Engineer: What surface does this antibody Fv cover? Its target is a polymerase nucleotidyl transferase domain-containing protein from Chloroflexota, and numbering runs sequentially along each chain.

Target sequence: MTALATETQLQALRERMRREQARAAKRAAEARAYLPEIVRILVARYGATRVVLFGSLARGDFDEDSDIDIAADNLAGVRLYRAMGELSRNAPCWVDLKPLDELPPAFCARVQDE

Starting design: VH: EVQLQQSGPELVQPGASVKISCKTSGYTNTNPHIHWVKQSHGKSLEWIGGIHLGSGWTSYKQSFKDKATLTVDKSSSTAYMELNSLTSEDSAVYYCATSGFDYWGQGTLVTVSA VL: DILLTQSPAILSVSPGERVSFSCRASQSVYLLLHWFQQRINGSPRLLIEYAIVLESGIPSRFSGSGSGTDFTLTINSVESEDIADYYCQQQLTKYPTFGSGTKLEIK

The predicted pose of the binder on its target:
Amino acid sequence: MTALATETQLQALRERMRREQARAAKRAAEARAYLPEIVRILVARYGATRVVLFGSLARGDFDEDSDIDIAADNLAGVRLYRAMGELSRNAPCWVDLKPLDELPPAFCARVQDE
Amino acid sequence: EVQLQQSGPELVQPGASVKISCKTSGYTNTNPHIHWVKQSHGKSLEWIGGIHLGSGWTSYKQSFKDKATLTVDKSSSTAYMELNSLTSEDSAVYYCATSGFDYWGQGTLVTVSA
Amino acid sequence: DILLTQSPAILSVSPGERVSFSCRASQSVYLLLHWFQQRINGSPRLLIEYAIVLESGIPSRFSGSGSGTDFTLTINSVESEDIADYYCQQQLTKYPTFGSGTKLEIK
Repeated sequence: MTALATETQLQALRERMRREQARAAKRAAEARAYLPEIVRILVARYGATRVVLFGSLARGDFDEDSDIDIAADNLAGVRLYRAMGELSRNAPCWVDLKPLDELPPAFCARVQDE
Repeated sequence: EVQLQQSGPELVQPGASVKISCKTSGYTNTNPHIHWVKQSHGKSLEWIGGIHLGSGWTSYKQSFKDKATLTVDKSSSTAYMELNSLTSEDSAVYYCATSGFDYWGQGTLVTVSA
Repeated sequence: DILLTQSPAILSVSPGERVSFSCRASQSVYLLLHWFQQRINGSPRLLIEYAIVLESGIPSRFSGSGSGTDFTLTINSVESEDIADYYCQQQLTKYPTFGSGTKLEIK
């Protein structure tokens, strides 16, 4: 009884973890599908020439509470926050936008784009 | 022109649930957010949460995570908020608003009988 | 949570007077502070975006100023139609918050 219940509890936990991983992978894929639109806005409307993805989406541990973390050049002051608002109003989740020159280069992952 | 049309007033008993609708029209953005805001009589505005109409992704203020459920019907461009386990503290006017809070619905009065 | 404190709670002025509404944030919100008007039995109406940008269709007697933690909404010559509650709101984070409001009364 006790040994059988323990094995059943372990199997239920493993199945829950697999379902959670599948949901996280689906969310990450949905978020990544929005990246081309983010890049288009930053380049075309805000004059960015480099756009870098970082944070949990870049690392692969993106979940339902995660933000899309983006760094871009040629953004400062009011323009930075206006761009962040515009991106977040159109994306399915919050887009956290940072000036590129404030990030350690070795820490960043890169979204392939122009 | 963007318009947000909310469902009519609700008079309900404690412990019941209510579902409020917010139909959007005239929106040129294919994937807008709809936000929900509570205003108790004589009190300030309180953000409840938001939903991305295109994806159905939601965000909630922590205090409303167990109270409110946001959904969307993409085919009718209608957002919904369901409030469960109603108490007198839930009596308020509830507004829906667009992503930038530049367009607001007319409000829905919910009265929970004491 | 970013707390927005509005003062005073009630402003009582005569027509034609200049009036100012104060909003103070518990931390810097840069320029991501917006102002709303709500008349009796009405929905909130966006007046000022990004602290200083007047929304289309809003009379030019309204203006906004400030940045960081201290913000001001000003009506340079109050009219009777300006009787309303006024709210500030921050959108710096994904969790927007509103101030407590200031009621404008006309003597």

Analyst: It covers helical surface and neighbouring loops. The light chain lies over target V78, Y81 and R82 and reaches D67 and W94. The heavy chain meets the target from R89 to C93, along with R27, E30, A31 and F62. Every structure here, and every gain, loss or tie, is computed rather than measured.

Engineer: What does heavy-chain G54D do?

Analyst: Predicted binding is unchanged. The CDR-H2 glycine has no lasting contact, and aspartate only grazes target Y34, so it probably sits too far out to matter. The starting design remains the parent, the best so far, on which each variant is built.

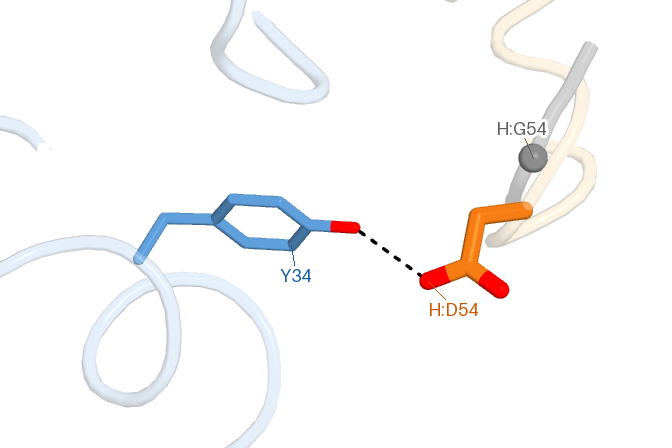
Heavy-chain G54D beside target Y34, with the old side chain gray, the new one orange and target residues blue. Only one of the repeated predictions is pictured each time, with dashes for its possible hydrogen bonds; only those that persist from model to model count as bonds in the text.

Engineer: How about light-chain E49P, Y50N, L92Q and K94R together?

Analyst: That is a large predicted loss. In the parent, light-chain E49 forms a salt bridge with target R89, Y50 rests against target R82, L92 meets target Y81, and K94 pairs with target D67 beside W94. The variant has no reliable placement. Losing the acid and putting proline in the framework could both be costly, but no mutation is isolated.

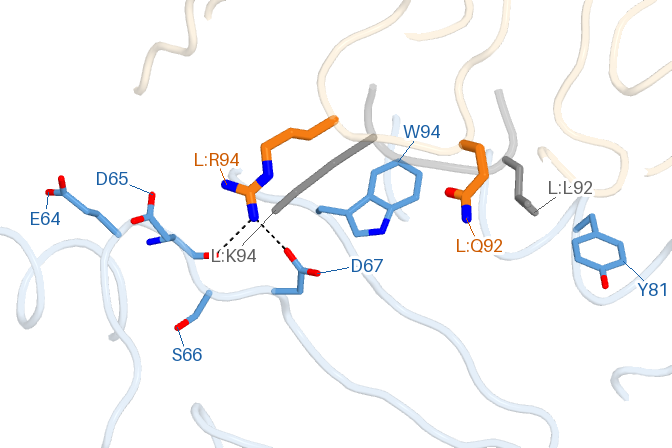
Light-chain K94R and L92Q with target D67, Y81 and W94.

Engineer: And light-chain L32A?

Analyst: It is predicted to bind more tightly. The CDR-L1 leucine presses against target Y81, whereas alanine hardly reaches it. Meanwhile, light-chain L31 gains contact with target G77, light-chain Y50 with target Y81, and light-chain I52 with target V78. The smaller side chain seems to let its neighbours settle closer. This becomes the parent.

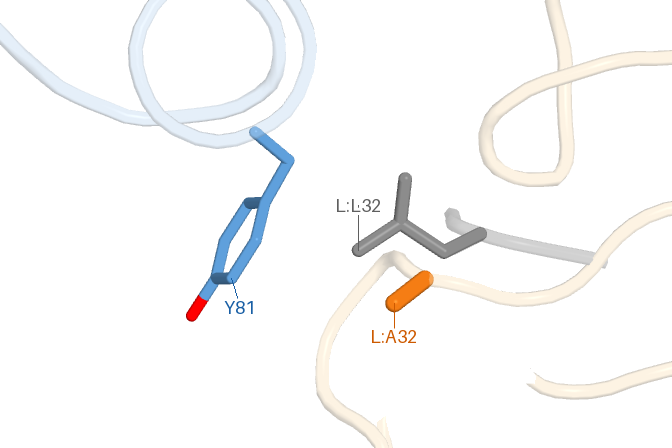
Light-chain L32A beside target Y81.

Engineer: What about heavy-chain S99Q with light-chain E49I, Y50T and K94D?

Analyst: These are expected to hurt badly. The variant cannot be positioned with confidence, so only the old contacts offer clues. Heavy-chain S99 and light-chain E49 engage target R89, and light-chain Y50 spans target V78, Y81 and R82. Light-chain K94 bonds to target D67 and the D65 backbone, where aspartate would plausibly be repelled, though any of the mutations could contribute.

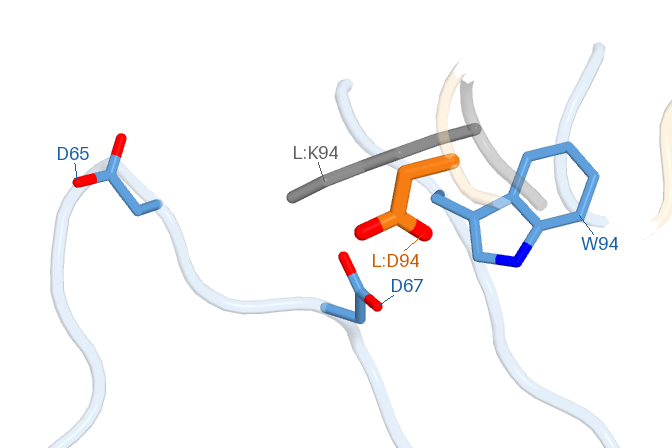
Light-chain K94D, laid onto the parent's pose, with target D65, D67 and W94.

Engineer: What follows from light-chain Y30R and Y50R?

Analyst: The variant is predicted to bind much more weakly. Light-chain R30 keeps the tyrosine's contact with target Y81 and adds a hydrogen bond. Light-chain R50, in CDR-L2, gives up target V78 and Y81 and brings positive charge close to target R82. Light-chain L31 also loses target G77. Repulsion at position 50 is the likelier cause, although the mutations come as a pair.

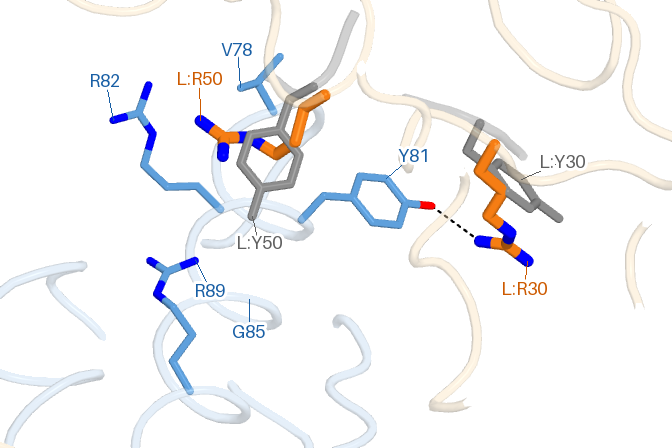
Light-chain Y50R and Y30R with target V78, Y81 and R82.

Engineer: How do heavy-chain S55D and G100E fare?

Analyst: They bring a large predicted loss. The original serine just brushes target P92 and the glycine just brushes target R89, while the variant's docking is too uncertain to read. An acid near target E30 might be unwelcome, but such faint contacts do not explain the result.

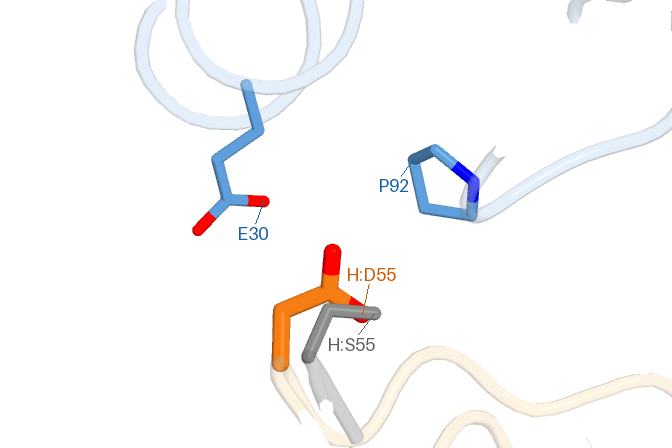
Heavy-chain S55D with target E30 and P92.

Engineer: And heavy-chain T30G with P32N?

Analyst: The pair is expected to help, and becomes the parent. Neither original CDR-H1 residue holds a contact. Now the glycine skims target N90 and the asparagine skims target R89. That is little to explain a gain, though removing proline and introducing glycine may free the loop to fit the helix end.

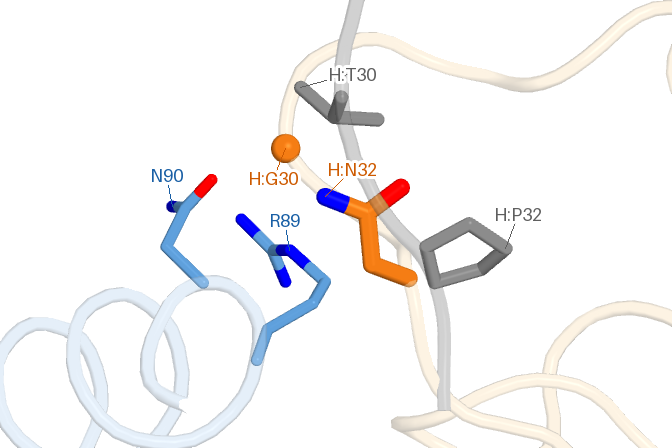
Heavy-chain P32N and T30G with target R89 and N90.

Engineer: What happens with heavy-chain S99T and light-chain Y30N, A32L and Y50F?

Analyst: Predicted binding is far weaker, and no dependable arrangement emerges. In the parent, heavy-chain S99 meets target R89, light-chain Y30 meets target Y81, and light-chain Y50 covers target V78, Y81 and R82. Restoring leucine reverses an earlier predicted gain and may crowd target Y81, but its share is unknown.

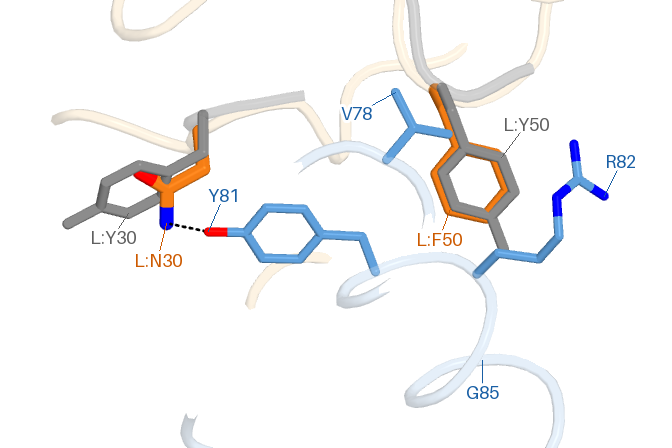
Light-chain Y50F and Y30N with target V78, Y81 and R82.

Engineer: What about heavy-chain G30A and S99H with light-chain Y30R and L92Y?

Analyst: The prediction is about even, so the parent stays. Heavy-chain A30 remains marginal, near target R89 and N90, and heavy-chain H99 adds target S88 to the serine's R89 contact. Both light-chain replacements still lie against target Y81. Since Y30R is tolerated here, suspicion for the earlier loss falls more firmly on light-chain Y50R.

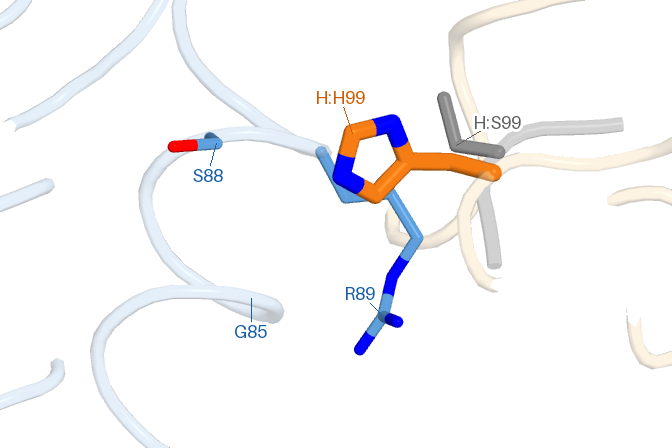
Heavy-chain S99H with target G85, S88 and R89.

Engineer: And heavy-chain W57N with light-chain L92M?

Analyst: These are expected to hurt. The CDR-H2 tryptophan spreads across target R27, E30, F62, P92 and C93. Asparagine keeps R27 and the E30 hydrogen bond and bonds to the P92 backbone, but covers much less. Heavy-chain H33 also shifts its backbone bonding and stops nestling against target R89 and P92. Light-chain M92 keeps target Y81 and adds M84, so the missing aromatic ring is the more plausible cause.

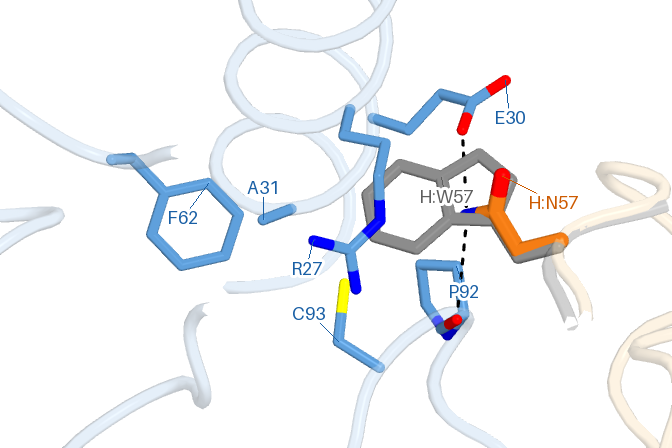
Heavy-chain W57N with target R27, E30, F62, P92 and C93.

Engineer: What do light-chain L31K and L92I do?

Analyst: They leave predicted binding about level. Leucine at 31 touches target G77, V78 and Y81, while lysine keeps only V78. Isoleucine in CDR-L3 preserves the contact with target Y81. Both positions appear to have some latitude, and the parent is retained.

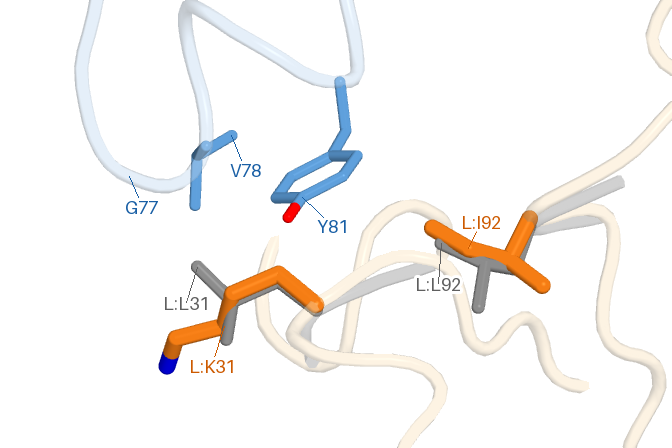
Light-chain L31K and L92I with target G77, V78 and Y81.

Engineer: And heavy-chain N31D alone?

Analyst: No real change is predicted, so it is not kept. Asparagine grazes target R89, and aspartate grazes R89 and N90. The charge suits arginine, but no salt bridge forms.

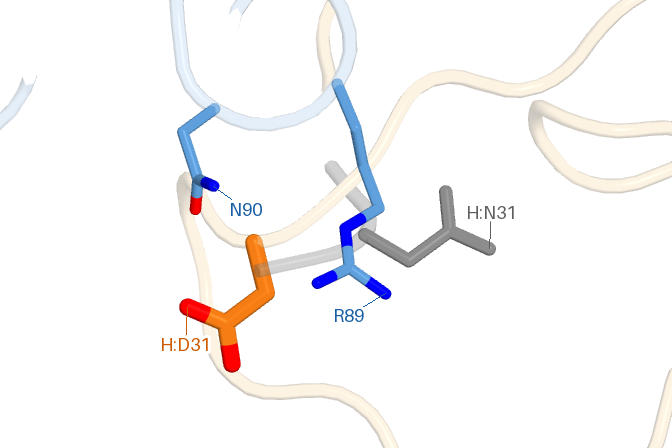
Heavy-chain N31D with target R89 and N90.

Engineer: What if heavy-chain N31D, G54D and S99A come with light-chain Y30K?

Analyst: That is a predicted gain, and all four pass into the parent. Heavy-chain D31 now sits against target R89, heavy-chain A99 keeps the serine's contact there, and heavy-chain N32 gains a backbone-to-backbone hydrogen bond with it. Heavy-chain D54 only skims target Y34, and light-chain K30 takes over the contact with target Y81. A closer fit around R89 may be responsible. Each aspartate is neutral alone in its earlier setting, and no single mutation can take the credit.

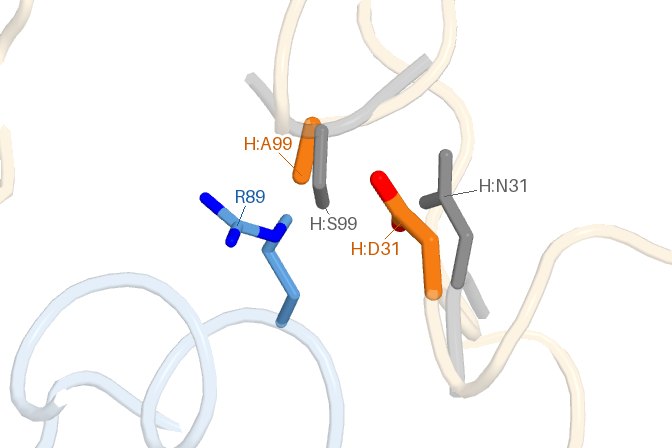
Heavy-chain N31D and S99A beside target R89.

Engineer: How does heavy-chain G100K do?

Analyst: It is predicted to make little difference, and the parent stands. The CDR-H3 glycine hardly meets target R89, while lysine lies along it. The added contact may be offset by their like charges.

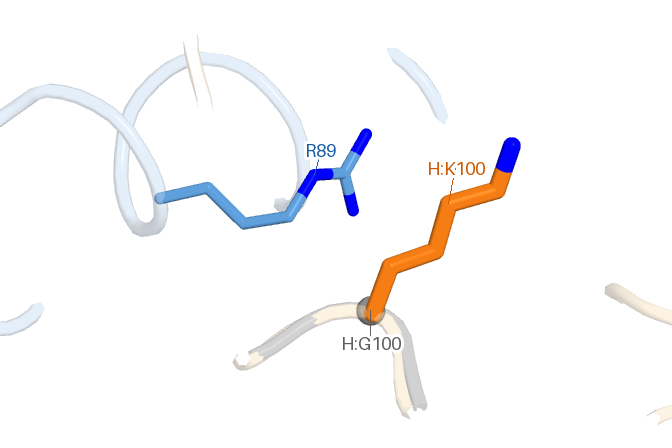
Heavy-chain G100K beside target R89.

Engineer: What about heavy-chain H52Y with light-chain L31Y?

Analyst: The variant is predicted to bind more weakly. Heavy-chain H52 touches target Y34, A91 and P92 and hydrogen-bonds to the N90 backbone. Tyrosine reaches target C93 but loses Y34 and that bond. Heavy-chain H33 loses target R89 and its bond to the A91 backbone. Light-chain Y31 keeps the leucine's contacts, though light-chain Y50 loses target V78. Heavy-chain D31 and D102 gain salt bridges to target R89, apparently too little to offset the disturbed fit.

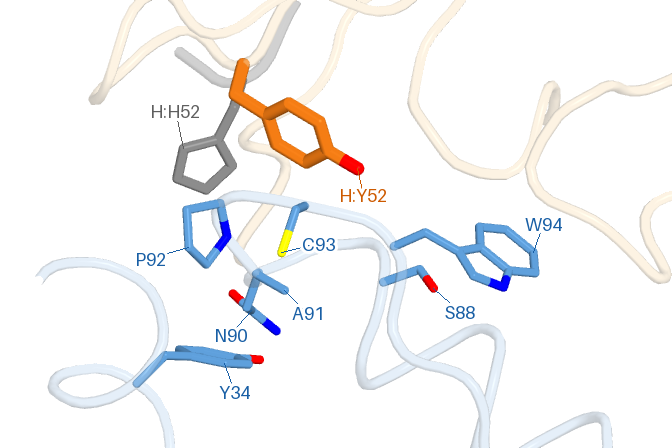
Heavy-chain H52Y with target Y34, N90, A91, P92 and C93.

Engineer: And light-chain Y50N by itself?

Analyst: Predicted binding holds steady, and the parent stays. Asparagine keeps target Y81 but drops V78 and R82, and light-chain E49 loses its salt bridge, which in this parent is with target R82. The contacts do not explain why this costs so little. The ring seems dispensable here, which fits charge being the trouble with arginine.

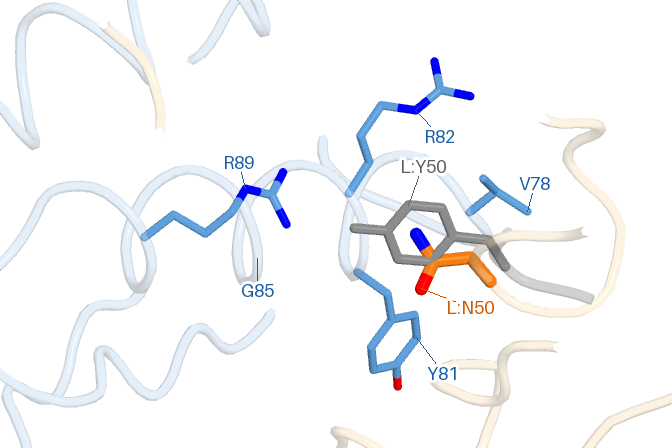
Light-chain Y50N with target V78, Y81 and R82.

Engineer: What comes of heavy-chain H33N, S55N and G100D with light-chain L92F?

Analyst: Together they are expected to hurt greatly. Heavy-chain N33 bonds to the backbone of target S88, R89 and A91 but no longer rests against R89 as histidine does. Heavy-chain D100 and D31 gain salt bridges to target R89, heavy-chain N55 brushes target E30 and P92, and light-chain F92 keeps target Y81. Heavy-chain H52 exchanges close contact with target Y34 and A91 for a bond to the A91 backbone. The extra polar bonds may not repay the lost fit, though the cause is not isolated.

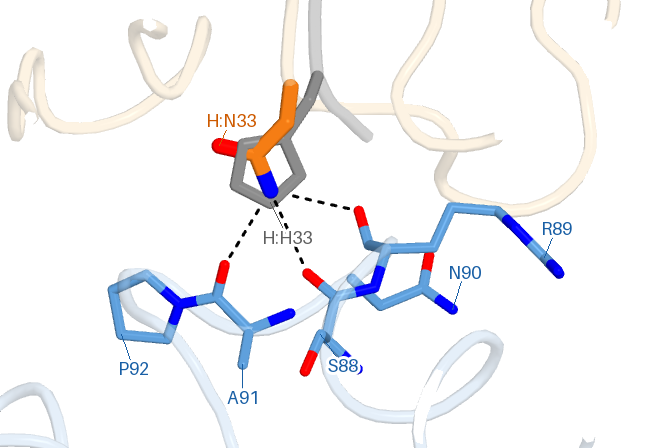
Heavy-chain H33N with target S88, R89 and A91.

Engineer: Which design is best overall?

Analyst: The one carrying heavy-chain T30G, N31D, P32N, G54D and S99A with light-chain Y30K and L32A. It is predicted to bind far more tightly than the start, with moderate confidence in the modelled interface.

Final design: VH: EVQLQQSGPELVQPGASVKISCKTSGYTNGDNHIHWVKQSHGKSLEWIGGIHLDSGWTSYKQSFKDKATLTVDKSSSTAYMELNSLTSEDSAVYYCATAGFDYWGQGTLVTVSA VL: DILLTQSPAILSVSPGERVSFSCRASQSVKLALHWFQQRINGSPRLLIEYAIVLESGIPSRFSGSGSGTDFTLTINSVESEDIADYYCQQQLTKYPTFGSGTKLEIK

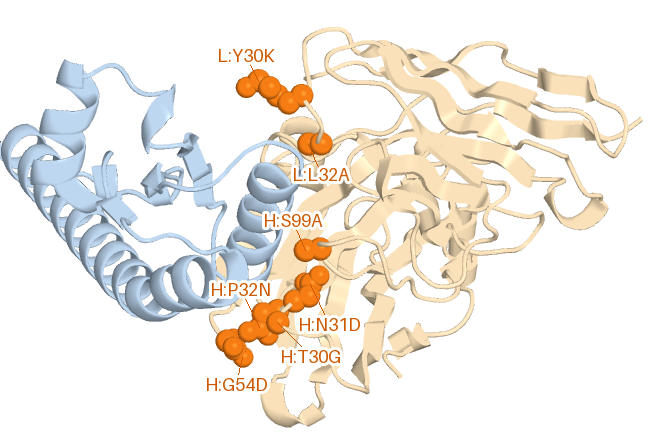
The final complex, with the target pale blue, the binder pale orange and side chains that differ from the start as orange spheres.

Engineer: So what does this target want from a binder?

Analyst: The predictions favor a close fit around target Y81 and the stretch from R89 to C93. On the heavy chain, that means histidines at 33 and 52 to engage the target backbone, a broad tryptophan at 57, and CDR-H1 with G30 and N32 approaching R89. On the light chain, small alanine at 32 has the clearest support, seemingly letting L31, Y50 and I52 settle around target G77 to R82. Light-chain K94 complements target D67, although it is only ever changed in groups. Light-chain 30 and 92 accept varied side chains against target Y81.

The predictions argue against leucine at light-chain 32 and, less directly, against arginine at light-chain 50, an acid at light-chain 94, or giving up the heavy-chain histidine and tryptophan contacts. Extra salt bridges to target R89 bring no predicted gain when the surrounding fit suffers.